Side-chain replacements in an antibody Fv modelled against a sulfur carrier subunit

The site on the molybdopterin synthase sulfur carrier subunit from Aeromicrobium posed a mixed chemical problem. A binder had to cover nonpolar side chains, accommodate nearby arginines and hold a glycine-ended tail that offered little but backbone. The structures were models, and every effect on binding described here is a prediction drawn from them.

Target sequence: MTRIRLFAAARHSVGRAEFGLEELDLNDPTTVGAIIEALSGYAPGARRVLEGCSVLVDGERRSSGGRVEGAQTVDLLPPFAGG

Starting Fv: VH: QVQLVQSGAEVKKPGSSVKVSCKASGGSIRNYLNSWVRQAPGQGLEWMGGILLLLDRTNYAQKFQGRVTITADESTSTAYMELSSLRSEDTAVYYCARRAVFEEDGGLSVWGQGTTVTVSS VL: QSVLTQPPSVSEAPRQRVTISCSGSSSNFGLSEVNWYQQLPGKAPKLLIYYDDERASGVSDRFSGSKSGTSASLAISGLQSEDEADYYCAAVDVYTGREVFGGGTQLTVL

The two are predicted to dock like this:
């Protein structure tokens, strides 16, 4: 099961630290961009924070078009002070 | 529990540079935002910048852009802050502090002991 | 950069409650991560509150944080002489990752 983990401002803006990919009910093929779009609707102001996130798929940085099939984790990391 | 241990006090002349080190004892620095904060005598805290090796990113406060260089050496678990073209108003205690990227805790949760830098002629 | 305004000093009697304010000048303050730090005389700062209202590990529940609009507050209940310190708010801009500290508030318990 693919775990979507939100950290720092991403967690705070959405109000939740973790999702299962299946609970987002996305079409195949699932991409980083699709995950961001689905999460952006969870709370006011989340979109602006989530659009600034770096995304790691099993520890590898991927862009918006990056696929996530077979991944164990997807990590959303907002810009930090050293960003 | 990780500790941040900083290099010793320095006395510098105007126009010179200082490089302060910050070693993370018993841990890696890669997945932490390693930040630098200074405090002039009798004054408040002032963020200077930070480095996050995980994302290959360095960020500086606008006031210090061009005079500060923040680096890190993962093999020694040590972060560095170098401030150039020193002036008397750069006299301060320089702190390193860090924030975990992958943990729930936010904010600068671990602080070094501080390094006093005195700039005088 | 944003300016964070704190009162220079506050005082209150032992066992009472005090509130320290932190006002942002940016319309983005509501989206900023607000943290609070305690600095005892001669010591490095210590994190008290992160993400506006979350208590750091090992911090007494006498400390609480809140944020609304362009203002944040640190509340300390059951004041003790050990609470005499300087208190700083800090805001992290979620888009740039840059941080700014408030000017600090000196708390006297009298």
């Amino acid at each position: 099961m693919t775990r979507i983990r939100l950290f720092a401002a991403a967690r705070h803006s959405v109000g939740r630290a973790e999702f299962g990919l299946e609970e987002l009910d996305l079409n195949d093929p699932t991409t980083v961009g699709a995950i961001i779009e689905a999460l952006s609707g969870y709370a006011p102001g989340a979109r602006r924070v989530l659009e600034g996130c770096s995304v790691l798929v099993d520890g590898e940085r991927r862009s918006s078009g990056g696929r996530v099939e077979g991944a164990q984790t997807v990590d959303l990391l907002p810009p930090f002070a050293g960003g | 529990q990780v500790q941040l241990v900083q290099s010793g006090a320095e006395v510098k002349k105007p126009g010179s540079s200082v490089k302060v080190s910050c070693k993370a004892s018993g841990g890696s620095i890669r997945n932490y935002l390693n930040s630098w904060v200074r405090q002039a005598p009798g004054q408040g805290l002032e963020w200077m910048g930070g480095i996050l090796l995980l994302l290959d990113r360095t960020n500086y406060a606008q006031k210090f852009q061009g005079r500060v260089t923040i680096t890190a050496d993962e093999s020694t678990s040590t972060a560095y802050m170098e401030l150039s073209s020193l002036r008397s108003e750069d006299t301060a205690v320089y702190y390193c502090a860090r924030r975990a990227v992958f943990e729930e805790d936010g904010g600068l949760s671990v602080w070094g002991q501080g390094t006093t830098v005195t700039v005088s002629s | 950069q944003s300016v964070l305004t704190q009162p220079p000093s506050v005082s209150e009697a032992p066992r009472q409650r005090v509130t320290i304010s932190c006002s942002g000048s940016s319309s983005n303050f509501g989206l900023s991560e607000v943290n609070w730090y305690q600095q005892l005389p001669g010591k490095a700062p210590k994190l008290l509150i992160y993400y506006d209202d979350e208590r750091a590990s090992g911090v007494s529940d006498r400390f609480s944080g809140s944020k609304s609009g362009t203002s944040a507050s640190l509340a300390i209940s059951g004041l003790q002489s050990e609470d005499e310190a300087d208190y700083y708010c800090a805001a992290v801009d979620v888009y740039t990752g840059r941080e700014v500290f408030g000017g600090g508030t000196q708390l006297t318990v009298l």

Numbering runs sequentially along each chain. Binder residues carry VH or VL, and all others belong to the target. Each mutant was built from and compared with the incumbent, the best design so far.

1. VH L55P/VL Y51G replaced a leucine resting on Ser54 and a tyrosine that contacted Ala8 and hydrogen-bonded to its backbone. Predicted binding was much weaker, and the complex could not be modelled reliably. Glycine removed the ring entirely, while proline may have distorted CDR-H2.

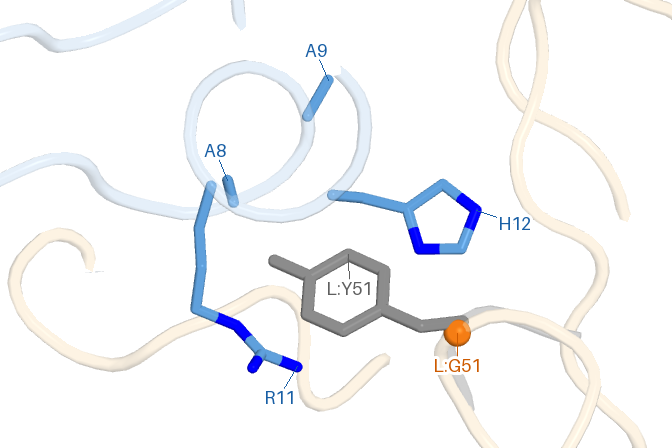
VL Y51G near Ala8, Ala9, Arg11 and His12, with the mutant laid onto the earlier pose (old side chain gray, new orange, target residues blue). In every panel, a dashed line is a polar contact in that particular model; the text follows the consensus of the predictions, so the two can differ.

2. In VH F102H/VL E54D, the original phenylalanine lay against Phe7, Leu56, Asp75 and Leu77, and the glutamate formed a salt bridge with Arg11. The mutant had far weaker predicted binding and no dependable docking geometry. Polar histidine probably suited the largely hydrophobic patch poorly, although the shorter acid may also have contributed.

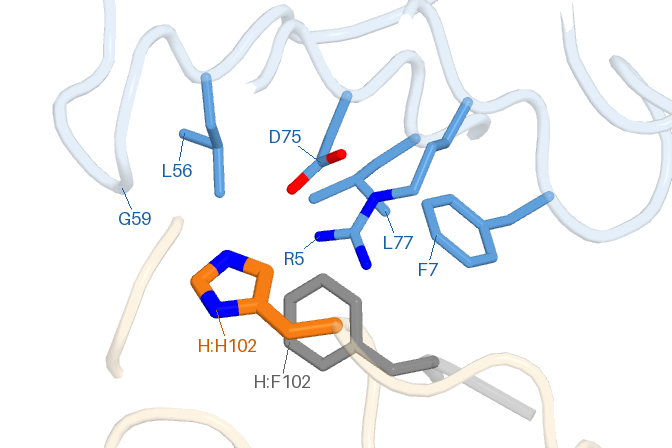
VH F102H with Phe7, Leu56, Asp75 and Leu77.

3. VL L31D/E99N changed two residues without persistent target contacts. Predicted binding became stronger, and both replacements were carried forward. VL Asp31 made no steady contact, but VL Asn99 met Gly82. Elsewhere, VH Leu55 reached Leu77, and VH Leu108 and VL Asn35 engaged Gly83, while VH Arg57 left Gly83 and VL Tyr51 lost its hydrogen bond. Removing an acid near the target's terminal carboxylate may have helped the tail settle.

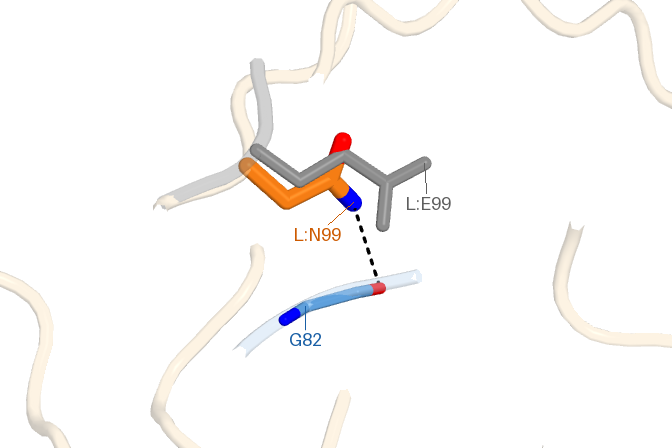
VL E99N beside Gly82.

4. VH G107L/VL T96I replaced a glycine whose backbone hydrogen-bonded to that of Gly83 and a threonine grazing Pro79 and Ala81. Predicted binding weakened. Neither new residue held the target, and the pose shifted, creating a salt bridge from VH Glu104 to Arg5 but separating VH Phe102 from Leu77. Leucine may have disfavored the loop shape that received the tail.

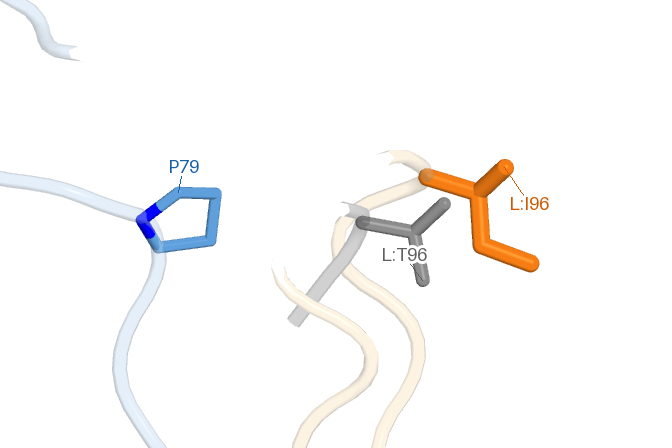
VL T96I near Pro79.

5. Before VH G106T/VL E54K, the glycine only brushed Gly83, and the glutamate no longer had a steady partner. The pair gave stronger predicted binding and joined the incumbent. VH Thr106 lay against Ala8, VL Lys54 grazed His12, and VL Tyr51 gained Ala9. Closer packing around the alanines was a plausible cause, although neither replacement was tested alone.

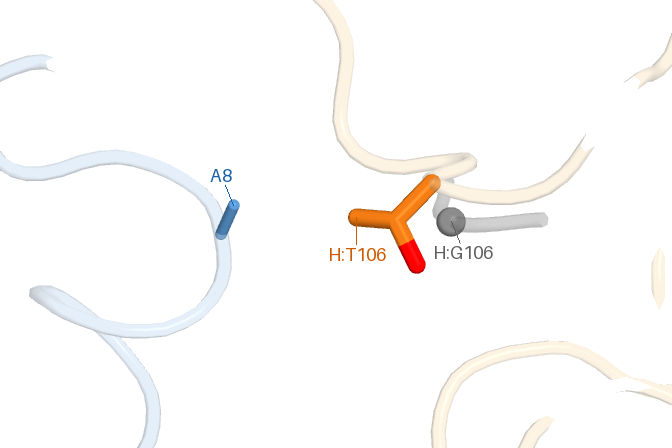
VH G106T beside Ala8.

6. VH R99E/T106S altered the arginine lying against Phe80 and Gly83 and the threonine on Ala8. Predicted binding was far weaker. VH Glu99 scarcely reached Phe80, VH Ser106 had no steady contact, and VL Tyr51 lost Ala9 and His12. The acid may have repelled the terminal carboxylate, and serine lacked threonine's methyl group for packing.

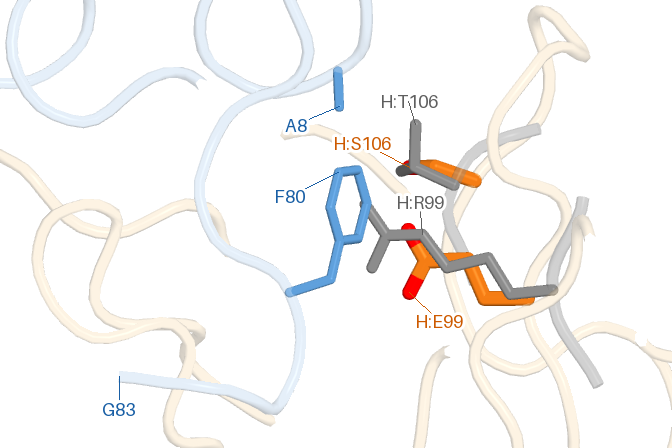
VH R99E/T106S with Ala8, Phe80 and Gly83.

7. VL Y51I/T96R exchanged the tyrosine spanning Ala8, Ala9 and His12 and a threonine at the edge of Pro79. Much weaker binding was predicted, despite a new salt bridge from VL Asp31 to Arg48. VL Ile51 retained only His12, and VL Arg96 found no stable partner. A branched side chain apparently could not cover the alanines as the broad ring had.

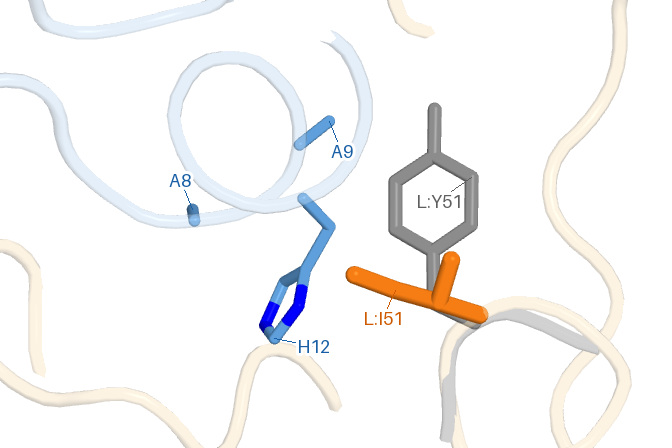
VL Y51I with Ala8, Ala9 and His12, the old binder laid onto the new pose.

8. In VH L55F/N59Q, the outgoing leucine touched Ser54 and Leu77, its backbone hydrogen-bonding to Arg61, and the asparagine touched Ala81. The result was substantially weaker predicted binding. VH Phe55 added packing against Leu56 and Arg61 but lost the hydrogen bond, VH Gln59 only skimmed Phe80 and Ala81, and VL Tyr51 left Ala8. The larger residues may have displaced the backbone.

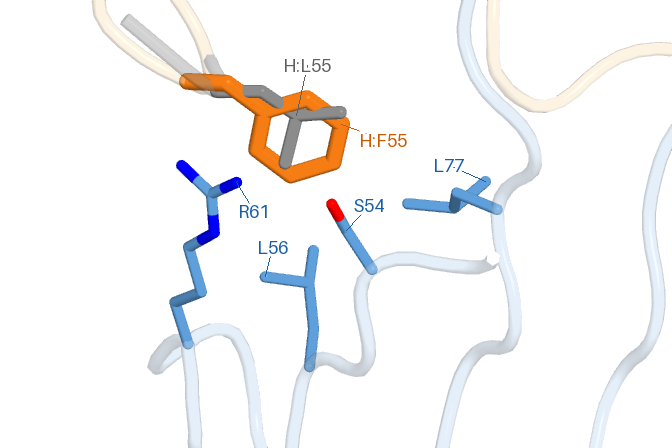
VH L55F among Ser54, Leu56, Arg61 and Leu77.

9. VH L52Y/VL K54R replaced a leucine on Phe80 and the lysine grazing His12. Predicted binding proved far weaker. Both new residues kept those contacts, but VH Leu55 lost Leu77. Tyrosine may have crowded the loop, although so small a change in contacts did not explain the size of the effect.

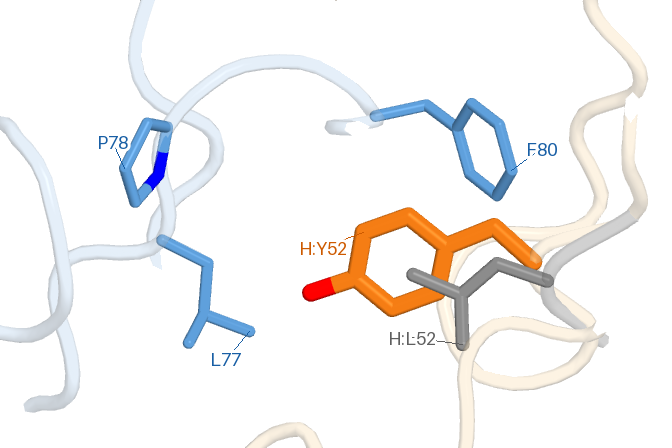
VH L52Y with Leu77, Pro78 and Phe80.

10. VL Y51H/Y95E substituted two tyrosines, the first on Ala8, Ala9 and His12, the second on Arg48 and Val49. This mutant's predicted binding was much weaker. VL His51 kept only His12, and VL Glu95 formed a salt bridge with Arg48 but lost Val49. The charge pair apparently did not compensate for the lost aromatic packing.

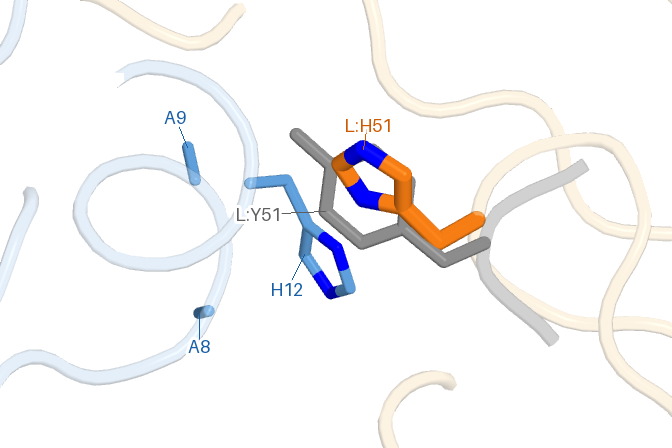
VL Y51H with Ala8, Ala9 and His12.

11. VH L52K/R99G changed two residues that contacted Phe80, the arginine also reaching Gly83. Predicted binding weakened sharply, and no reliable pose emerged. Placing a charge beside the target's ring while deleting another of its partners probably dismantled the pocket.

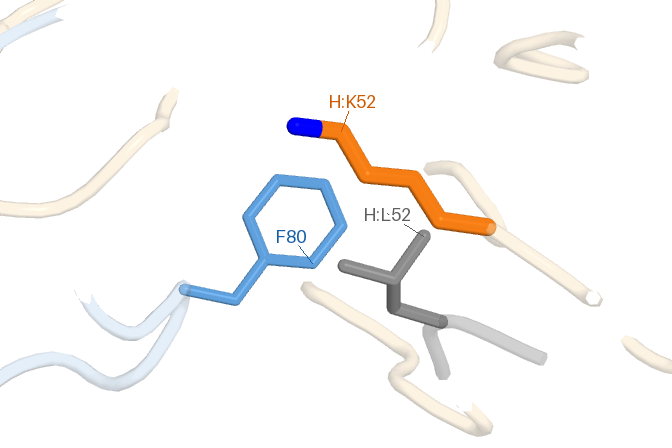
VH L52K near Phe80.

12. VH L55F/N59F returned to the leucine by Ser54, Arg61 and Leu77 and the asparagine on Ala81. Binding was predicted to be far weaker. VH Phe59 covered Phe80, Ala81 and Gly82, and VH Phe55 gained Leu56 and Phe80 but lost Leu77 and, again, the Arg61 hydrogen bond. VL Val92 also left Gly83. The broader contact suggested crowding rather than a closer fit.

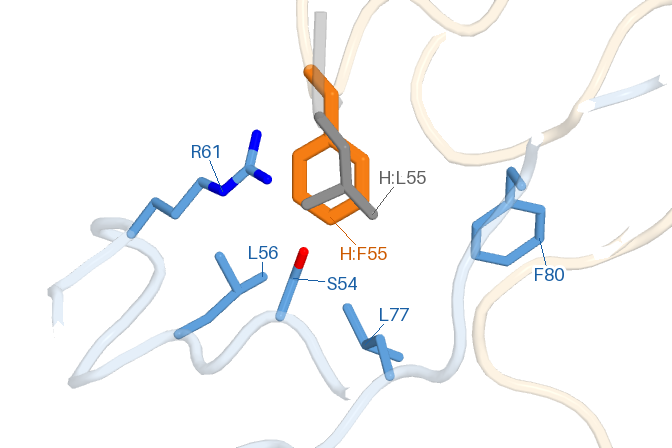
VH L55F with Ser54, Leu56, Arg61, Leu77 and Phe80.

13. VH L33M/I51P replaced a leucine touching Phe80, Ala81 and Gly83 and an isoleucine with no steady target contact. A large weakening of predicted binding followed. VH Met33 lost only Gly83, and VH Pro51 stayed clear of the target. The contacts explained little, but proline may have disrupted the strand supporting CDR-H2.

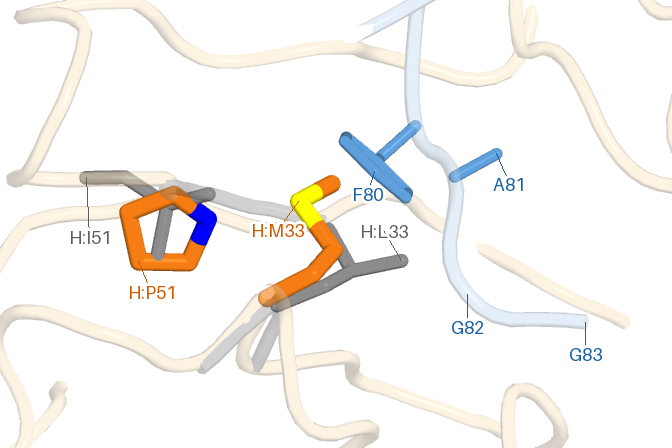
VH L33M beside Phe80, Ala81, Gly82 and Gly83.

14. VH R57Y/VL R98Q exchanged two arginines, the first grazing Pro79 and the second lacking a steady partner. Predicted binding was weaker. Yet VH Tyr57 contacted Phe80 and hydrogen-bonded to its backbone, VL Gln98 brushed Ala81, and VL Asn35 and VL Tyr37 packed against Gly83. These gains left the outcome unexplained.

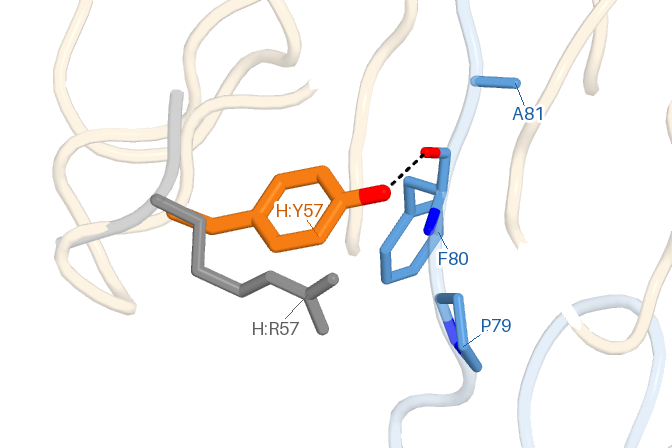
VH R57Y with Pro79, Phe80 and Ala81.

15. VH G50L/F102Y enlarged a glycine just reaching Ala81 and the phenylalanine on Phe7, Asp75 and Leu77. The model predicted much weaker binding. VH Leu50 pressed against Ala81 and the tail gained other contacts, but VH Tyr102 retained only Phe7. As with histidine, a polar group probably suited this patch poorly, though leucine may also have crowded the tail.

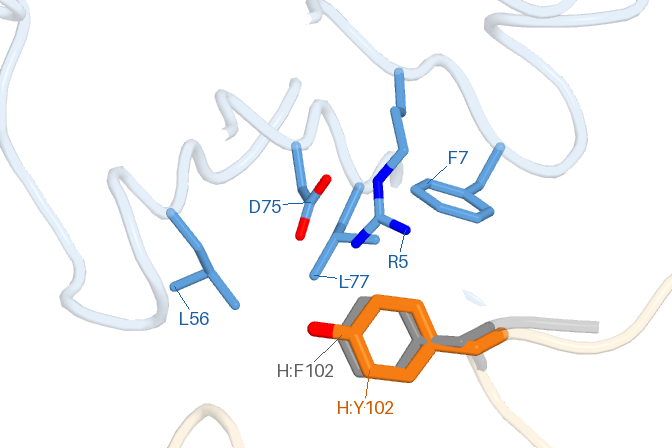
VH F102Y with Phe7, Leu56, Asp75 and Leu77.

The best design was mutant 5, which carried VH G106T and VL L31D/E54K/E99N. Its predicted binding was far stronger than that of the starting Fv, and its interface was modelled with confidence.

Final Fv: VH: QVQLVQSGAEVKKPGSSVKVSCKASGGSIRNYLNSWVRQAPGQGLEWMGGILLLLDRTNYAQKFQGRVTITADESTSTAYMELSSLRSEDTAVYYCARRAVFEEDTGLSVWGQGTTVTVSS VL: QSVLTQPPSVSEAPRQRVTISCSGSSSNFGDSEVNWYQQLPGKAPKLLIYYDDKRASGVSDRFSGSKSGTSASLAISGLQSEDEADYYCAAVDVYTGRNVFGGGTQLTVL

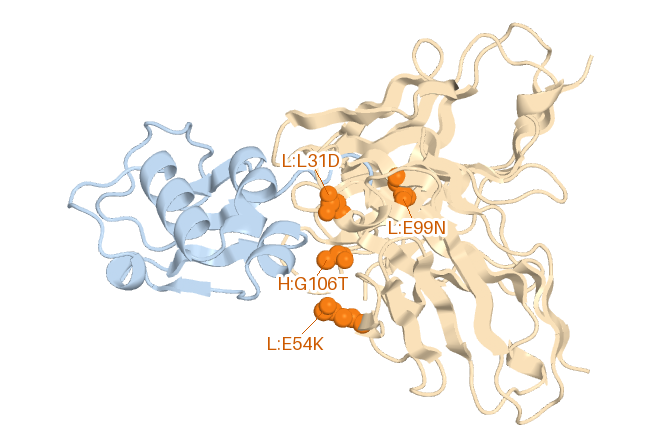
The final complex, with the target pale blue, the binder pale orange and side chains differing from the start as orange spheres.

Because replacements came in pairs, preferences at single positions remained inferences. The predictions favored enclosing the tail from Phe80 to Gly83, with leucines at VH 33 and 52, arginine at VH 99, compact residues at VH 50 and 59, glycine at VH 107 and a neutral amide at VL 99. The patch around Phe7 and Leu77 favored nonpolar partners, namely VH Phe102, VH Val101 and VH Leu55, whose backbone also held Arg61. The opposite flank favored tyrosines at VL 51 and 95, covering Ala8, Ala9, His12, Arg48 and Val49, with threonine at VH 106. The predictions argued against prolines or added bulk in CDR-H2, polar rings at VH 102, acids beside the target's terminus, and trading aromatic packing for a salt bridge.